Designing a minibinder against haloacid dehalogenase

The target is a haloacid dehalogenase from Betaproteobacteria.

Target sequence: MTQSLSHDLNAVEGFIFDIDGTLALADRMLSGYQPLPGAIELINLLNQRQTPYVAFTNGSTKTPAQLAQALSKAGILVQPERTLTPPAVAVSLFKSRQYKRLLVLGVEGVWRPFEEAGFDIVVSPERADDADAVLVGWHPEFRLDDLDAACRAIWAGANLYTVSTAPYLASREGRTLGISGALTAAISSVTGKEAVIVGKPASTAFDVARSILGVEASRIAIVGDDLSLENAMAQQGGAVSVAVHTGLATPEDIDRLPPGQQPHFSIPGVNALLEMIR

Starting binder sequence: SDLYEDILDNIAKMTVEEFIQAAAEYLREVIPEGFKDKRTRRRAASLGGYLREAFRGSEQADAFLDLLSAAVRRGLSSEEFERLLQRFIDEYLN

Predicted starting complex, target first:
Amino acid sequence: MTQSLSHDLNAVEGFIFDIDGTLALADRMLSGYQPLPGAIELINLLNQRQTPYVAFTNGSTKTPAQLAQALSKAGILVQPERTLTPPAVAVSLFKSRQYKRLLVLGVEGVWRPFEEAGFDIVVSPERADDADAVLVGWHPEFRLDDLDAACRAIWAGANLYTVSTAPYLASREGRTLGISGALTAAISSVTGKEAVIVGKPASTAFDVARSILGVEASRIAIVGDDLSLENAMAQQGGAVSVAVHTGLATPEDIDRLPPGQQPHFSIPGVNALLEMIR
Amino acid sequence: SDLYEDILDNIAKMTVEEFIQAAAEYLREVIPEGFKDKRTRRRAASLGGYLREAFRGSEQADAFLDLLSAAVRRGLSSEEFERLLQRFIDEYLN
């Protein structure tokens, strides 16, 4: 019995799913996925019912098509047009802003979505001083020349975008450098330009996901294992928050949140969600 | 290229030596024009990033990354790359 919940899963018309820790676990970067209990069956049910959903990772190592293929190999049959990454959010945003020429800092997962969408892209350290926008993504091998290219484009008028401003990732073994956050911080400091975040939990990321769903915010359930990402995005956007405990979040972590910021549902995993919506 | 996508699909199951061998095979396949082609440089740079993340702490990975970085940033010819690759193989894979 959940006395604090005021939302009704029966009124939900669409879903935004986190992947890692929610639908599947990955062994290594760019690796195959291991499906979590109920994930295959849940996605099959949603496909059968033609219920709108999006699978959304904050990772930028894979394109949406590569992500869909990785999930499919694990038996989780998500179509490419229903997968979302921060660079793919930026594709949609940049189309709406009629940008043409982009400078991208990052690996293939960062730049390839723009190439496929028909943008005129330049990848650092090559310069594009006439770029409309600079996008910073995951770039573990960045060097001074990458920073120089980004700063020159921004000084010449480009707007600054990033997948993340997080300075580090917390782990059981300490802090791991937030590569995109560190690179963004260096660029912002030098140029004085504030970066627009295109990943979860930013309102831009939710707006793009909602546009793909075609569903009102209050009828969307955001399902994830990270209270700072999925729960935060749901609270900010007026969506239903469903926390799962197959990844980062624990019931104890939820109890530590202010009452007005707690998820609407706290469940063991997506297998429980499957039983709730059958 | 099918080989490039195969590397990305299978990287988690590869040893660092298997990754380096597959990456070298891919690069040989595409380097008749050397590293002057923009898409080739972008993909080589991306392989470097994936290599560093997947095999963090490997001396072989660090050395191969240095080779890739030089090839990409200097725009090496196919002949220059092959010479450096052979020296790498002799030093790190024998």

All structures and outcomes here are computed predictions rather than measurements, so real binding may differ.

1. The binder's F55 lies in a loop and only grazes the target's R28. The F55H mutant and its parent, the starting design, are predicted to bind about equally: true or false? True, so the parent stays. H55 makes no lasting contact, and the binder's K38 stops packing against the target's E126 at no clear cost. This position seems to accept a smaller, more polar ring.

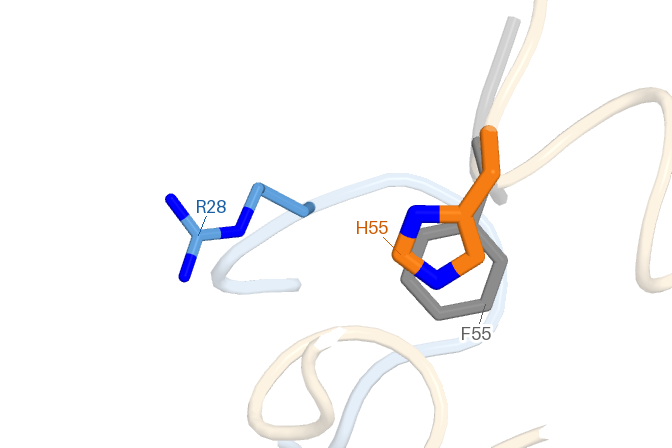
F55H is shown near the target's R28, with the old side chain in gray, the new one in orange and the target in blue. Dashes in these pictures mark polar contacts in a single prediction; the text goes by what most predictions agree on, which may be fewer bonds.

2. F55L replaces the same loop phenylalanine, at the edge of the target's R28, with a branched hydrophobic side chain. If this mutant were built, would it be expected to beat the parent? Probably not; it falls short in the prediction and is dropped. The model cannot place it on the target with confidence. Since histidine is tolerated and leucine is not, a flat ring may matter more here than hydrophobicity.

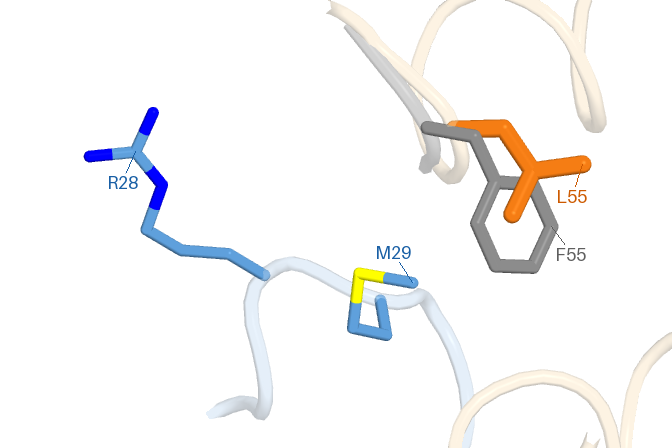
F55L is shown with the target's R28 and M29.

3. Y4, in the binder's first helix, rests against the target's E108 and hydrogen bonds to it. Would predicted binding be better or worse after Y4W? Much worse, apparently, and Y4 is kept. No reliable binding arrangement emerges. Tryptophan lacks the hydroxyl that tyrosine can offer a carboxylate, and its larger ring system may not fit the same space.

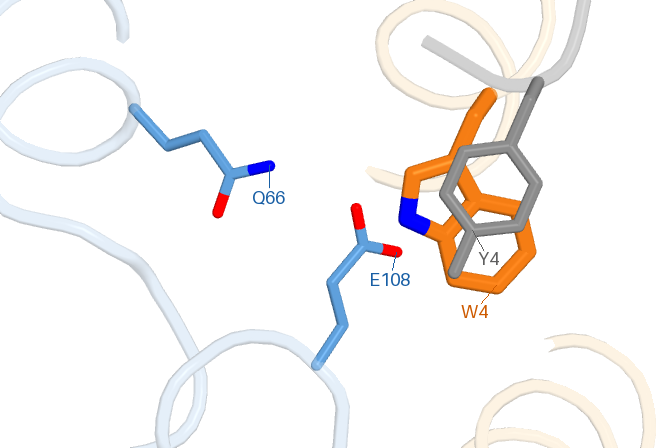
Y4W is shown with the target's Q66 and E108.

4. Further along that helix, I11 leans on the target's L30. True or false: would I11T boost the binder's predicted affinity? False; it drops sharply, and the parent stands. The mutant has no well-defined place on the target. Threonine keeps the branching of isoleucine but is shorter and polar, so it probably makes a poor partner for the hydrophobic leucine.

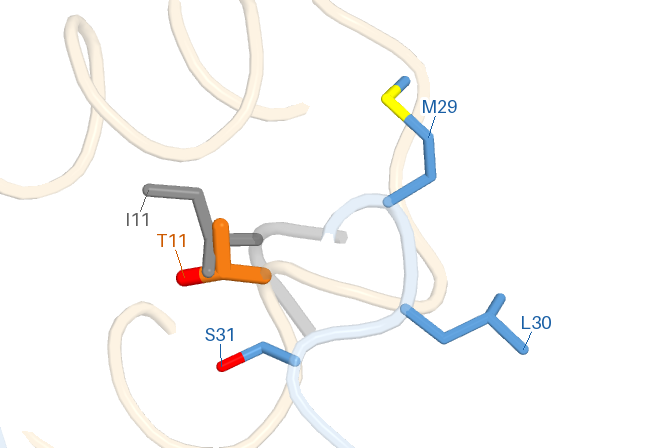
I11T is shown with the target's M29, L30 and S31.

5. G49, in the binder's third helix, lightly brushes the target's W138, P140 and E141. Is it true that the G49L mutant and the parent are expected to bind about equally? No; the mutant is predicted to bind far worse and is discarded. Its modelled complex is uncertain. Having no side chain probably lets glycine bring the helix close to the target, so sparse contact need not mean there is room to fill.

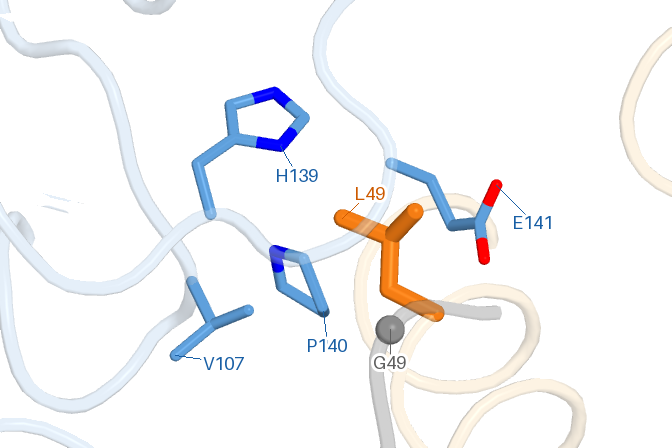
G49L is shown with the target's V107, H139, P140 and E141.

6. K13, in the binder's first helix, has no consistent contact with the target, and K13D reverses its charge. Assuming this mutant were built, would it outdo the parent? Most likely, yes: it is predicted to bind better and becomes the parent. D13 forms a salt bridge with the target's K73, and the binder's N10 gains a hydrogen bond to the same lysine. Elsewhere, the binder's R39 now packs against the target's E115. The gain plausibly comes from putting a negative charge where a positive one sat near K73.

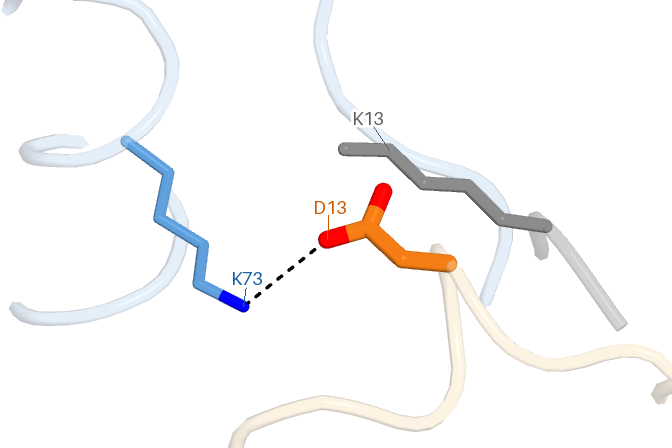
K13D is shown with the target's K73.

7. In this parent, E53 of the third helix lies against the target's M29, L30 and W138. Does the model expect better or worse binding after E53Y? Worse, so E53 remains. Y53 touches the target's W138 and P140 but gives up M29 and L30. An aromatic ring looks like a natural match for such hydrophobic neighbors, yet losing hold of that target loop may cost more than the new contact returns.

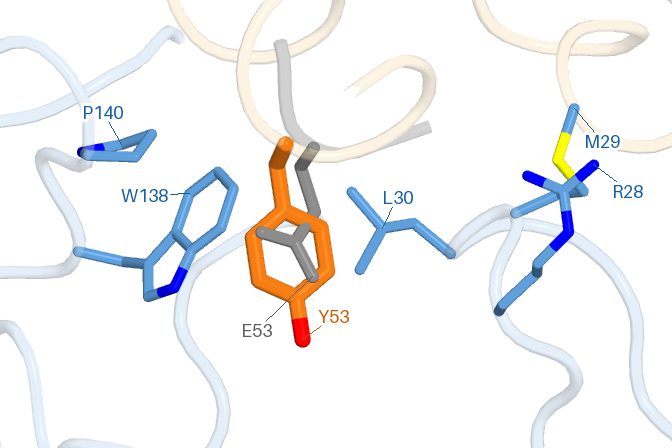
E53Y is shown with the target's R28, M29, L30, W138 and P140.

8. E53D keeps the charge of the binder glutamate that meets the target's M29, L30 and W138, while shortening it by one carbon. This change raises predicted affinity: true or false? False; computed affinity falls a long way, and the change is rejected. The model finds no convincing way to seat the mutant. Charge alone is evidently insufficient, and glutamate's extra methylene probably provides the reach and nonpolar surface this patch needs.

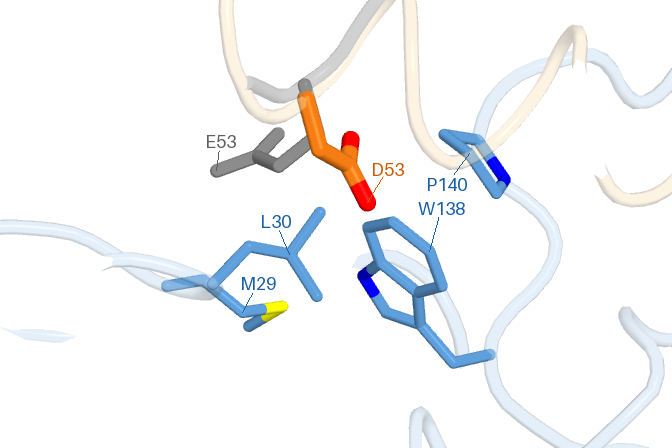
E53D is overlaid on the parent's pose, with the target's M29, L30, W138 and P140.

9. R42, in the binder's third helix, presses against the target's W111, I121 and V123 and hydrogen bonds to the backbone of I121. Is it fair to say that R42Y leaves predicted binding about the same? No; the mutant is predicted to bind better and takes over as parent. Y42 packs against the target's W111, V122, V123 and E126, hydrogen bonding to E126 and the V123 backbone. The binder's K38 trades its salt bridge with E126 for a hydrogen bond to the I121 backbone, while the binder's R41 pairs with E126. The ring probably suits this largely hydrophobic surface, with its neighbors taking up the polar contacts left open.

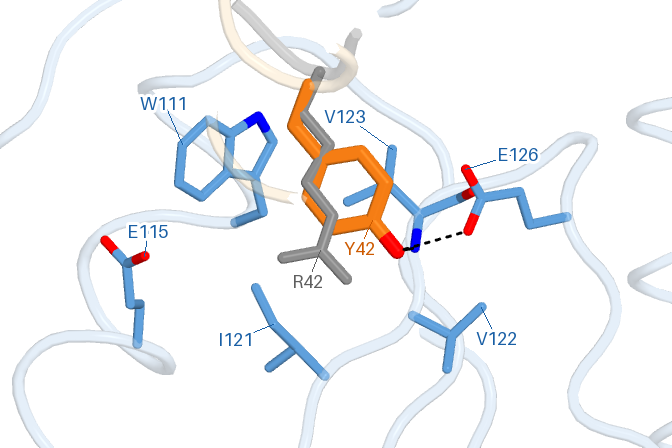
R42Y is shown with the target's W111, E115, I121, V122, V123 and E126.

10. R52, also in the third helix, lies along the target's E141 and forms a salt bridge with it. If the R52A mutant were made, should we expect it to beat the parent? Probably not; its predicted binding falls far short, and R52 stays. A52 still touches E141, but the salt bridge is gone, the binder shifts, and its N10 loses the hydrogen bond to the target's K73. The charge pair may help to fix the orientation of the whole binder.

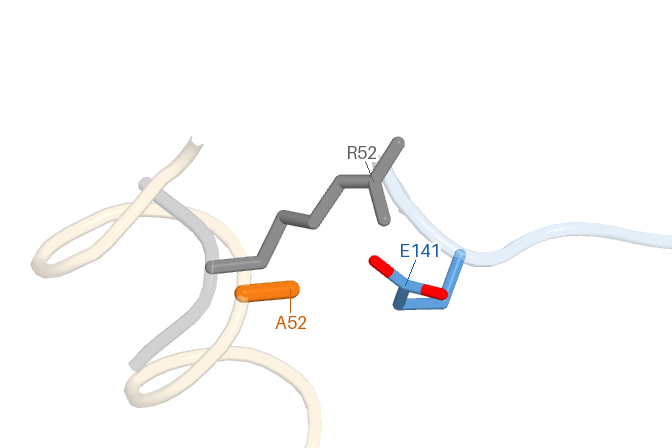
R52A is shown with the target's E141.

11. G49Y puts an aromatic ring on the third-helix glycine that skims the target's W138, P140 and E141. Would modelled binding be better or worse? Far worse, and the parent keeps its glycine. The mutant's position on the target cannot be predicted reliably. Leucine and tyrosine differ in chemistry but share bulk, which points to crowding as the likely cause.

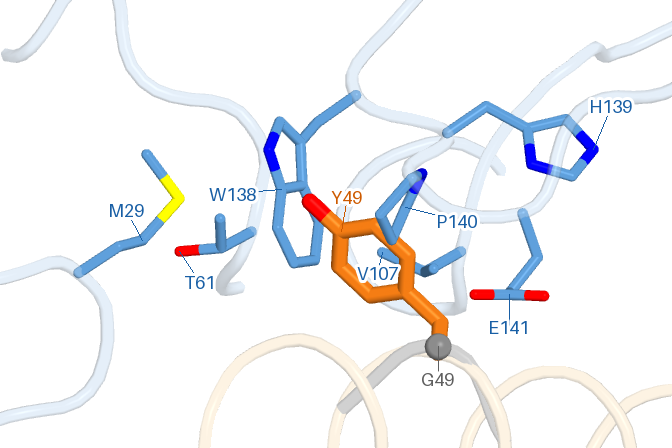
G49Y is overlaid on the parent's pose, with the target's M29, T61, V107 and W138 to E141.

12. R73, in the binder's fourth helix, sits close to another positive charge, the target's R143. True or false: would R73D lift predicted affinity? False; it goes down, and R73 is retained. D73 finds no stable partner on the target. Elsewhere, the binder's L8 gains a backbone hydrogen bond to the target's K62, and the binder's I11 and Y50 pick up the target's M29. However, the binder's Y50 and E53 both leave the target's L30, and Y50 loses a hydrogen bond to the backbone of the target's G109. Aspartate may be too short to reach R143, though the local contacts do not explain these distant rearrangements.

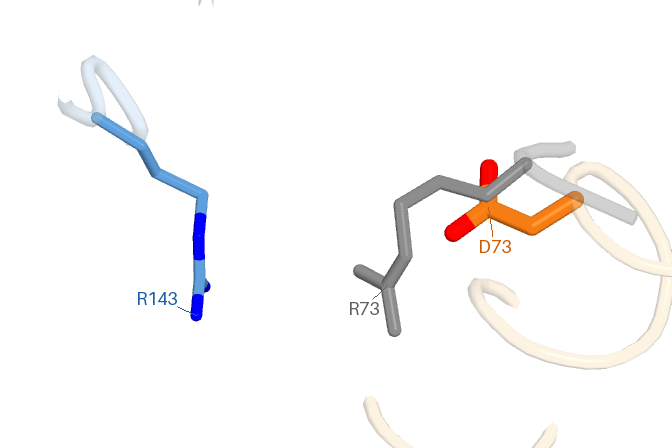
R73D is shown with the target's R143.

13. Y50, in the binder's third helix, nestles among the target's L30, V107 and W138 and hydrogen bonds to the target backbone at T61 and G109. The Y50N mutant should bind about as well as the parent in the model: true or false? False; it is predicted to bind much worse and is set aside. No trustworthy complex is found. Asparagine can form hydrogen bonds, but it probably can neither reach those backbone groups nor fill the space left by the ring.

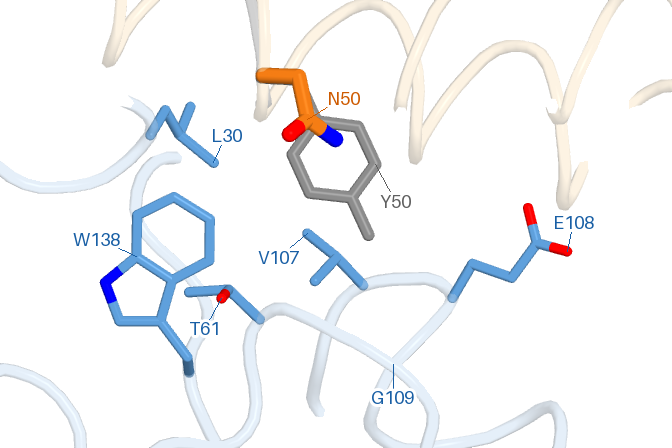
Y50N is overlaid on the parent's pose, with the target's L30, T61, V107, E108, G109 and W138.

14. E53D now goes into the parent carrying Y42, where the binder's E53 still rests on the target's M29, L30 and W138. Built in this background, would the mutant beat its parent? Probably not; predicted binding is again far weaker, and the change is left out. Its placement is once more uncertain. The contacts around the binder's Y42 apparently cannot make up for a shorter side chain here.

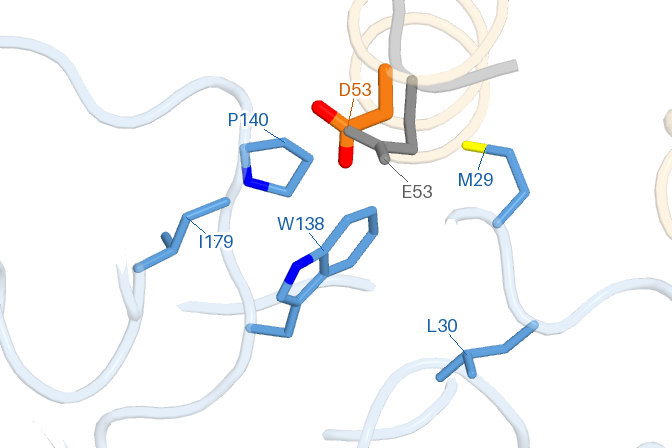
E53D is shown with the target's M29, L30, W138, P140 and I179.

15. P32 lies in the binder's second helix and makes no persistent contact with the target. Would the binder be expected to bind better or worse after P32A? Better, according to the prediction, and the change is kept. A32 has no steady partner on the target either, so contacts do not explain the gain. One possibility is that alanine, which favors helices where proline tends to disrupt them, steadies the fold behind the interface.

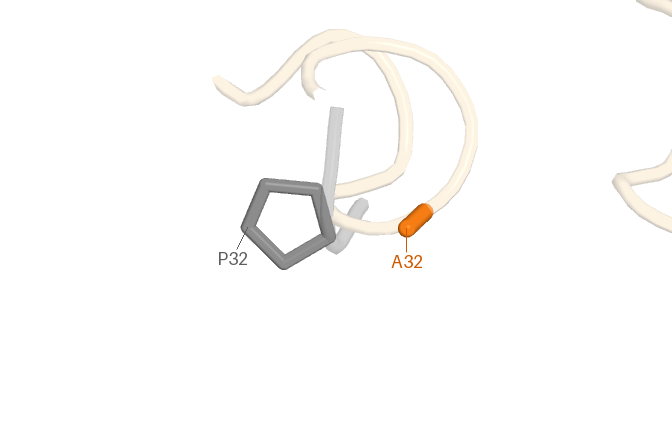
P32A is shown, with no target residue near enough to draw.

The best design overall carries K13D, P32A and R42Y. It is predicted to bind far better than the starting design, and its interface is modelled with confidence.

Final binder sequence: SDLYEDILDNIADMTVEEFIQAAAEYLREVIAEGFKDKRTRYRAASLGGYLREAFRGSEQADAFLDLLSAAVRRGLSSEEFERLLQRFIDEYLN

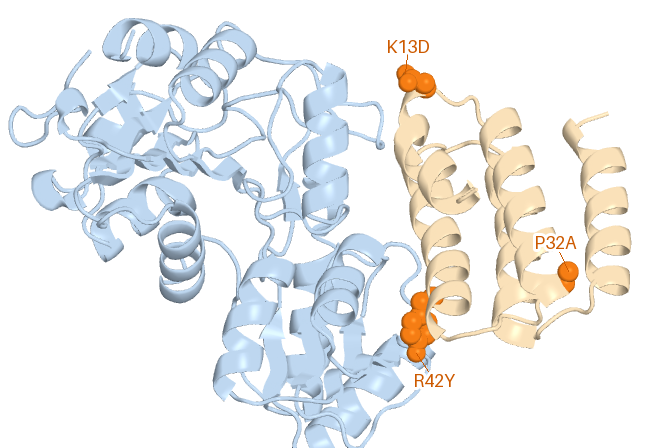
The final complex is shown with the target in pale blue, the binder in pale orange and the side chains changed by K13D, P32A and R42Y as orange spheres.

Against this target, the predictions favor a binder whose third helix combines close packing with polar anchors. They favor tyrosine at binder position 50, reaching past the target's L30, V107 and W138 to bond with its backbone, and another at 42, against the target's W111 and V123. Position 53 does best with the length of glutamate beside the target's M29 and L30, and 52 with an arginine paired to the target's E141. In the final model, the binder's K38, R39, R41 and R43 also pair with the target's D120, E115, E126 and E108 respectively, although no mutant tests them directly.

On the first helix, the predictions favor tyrosine at 4 for the target's E108, a hydrophobic side chain at 11 for its L30, and an acidic one at 13 for its K73. Away from the main contacts, they prefer alanine to proline at binder position 32 and a flat ring to leucine at 55. The binder changes they advise against are bulk at 49, tryptophan at 4, shorter side chains at 11, 50, 52 or 53, tyrosine at 53, and aspartate at 73, however inviting the nearby positive charge looks.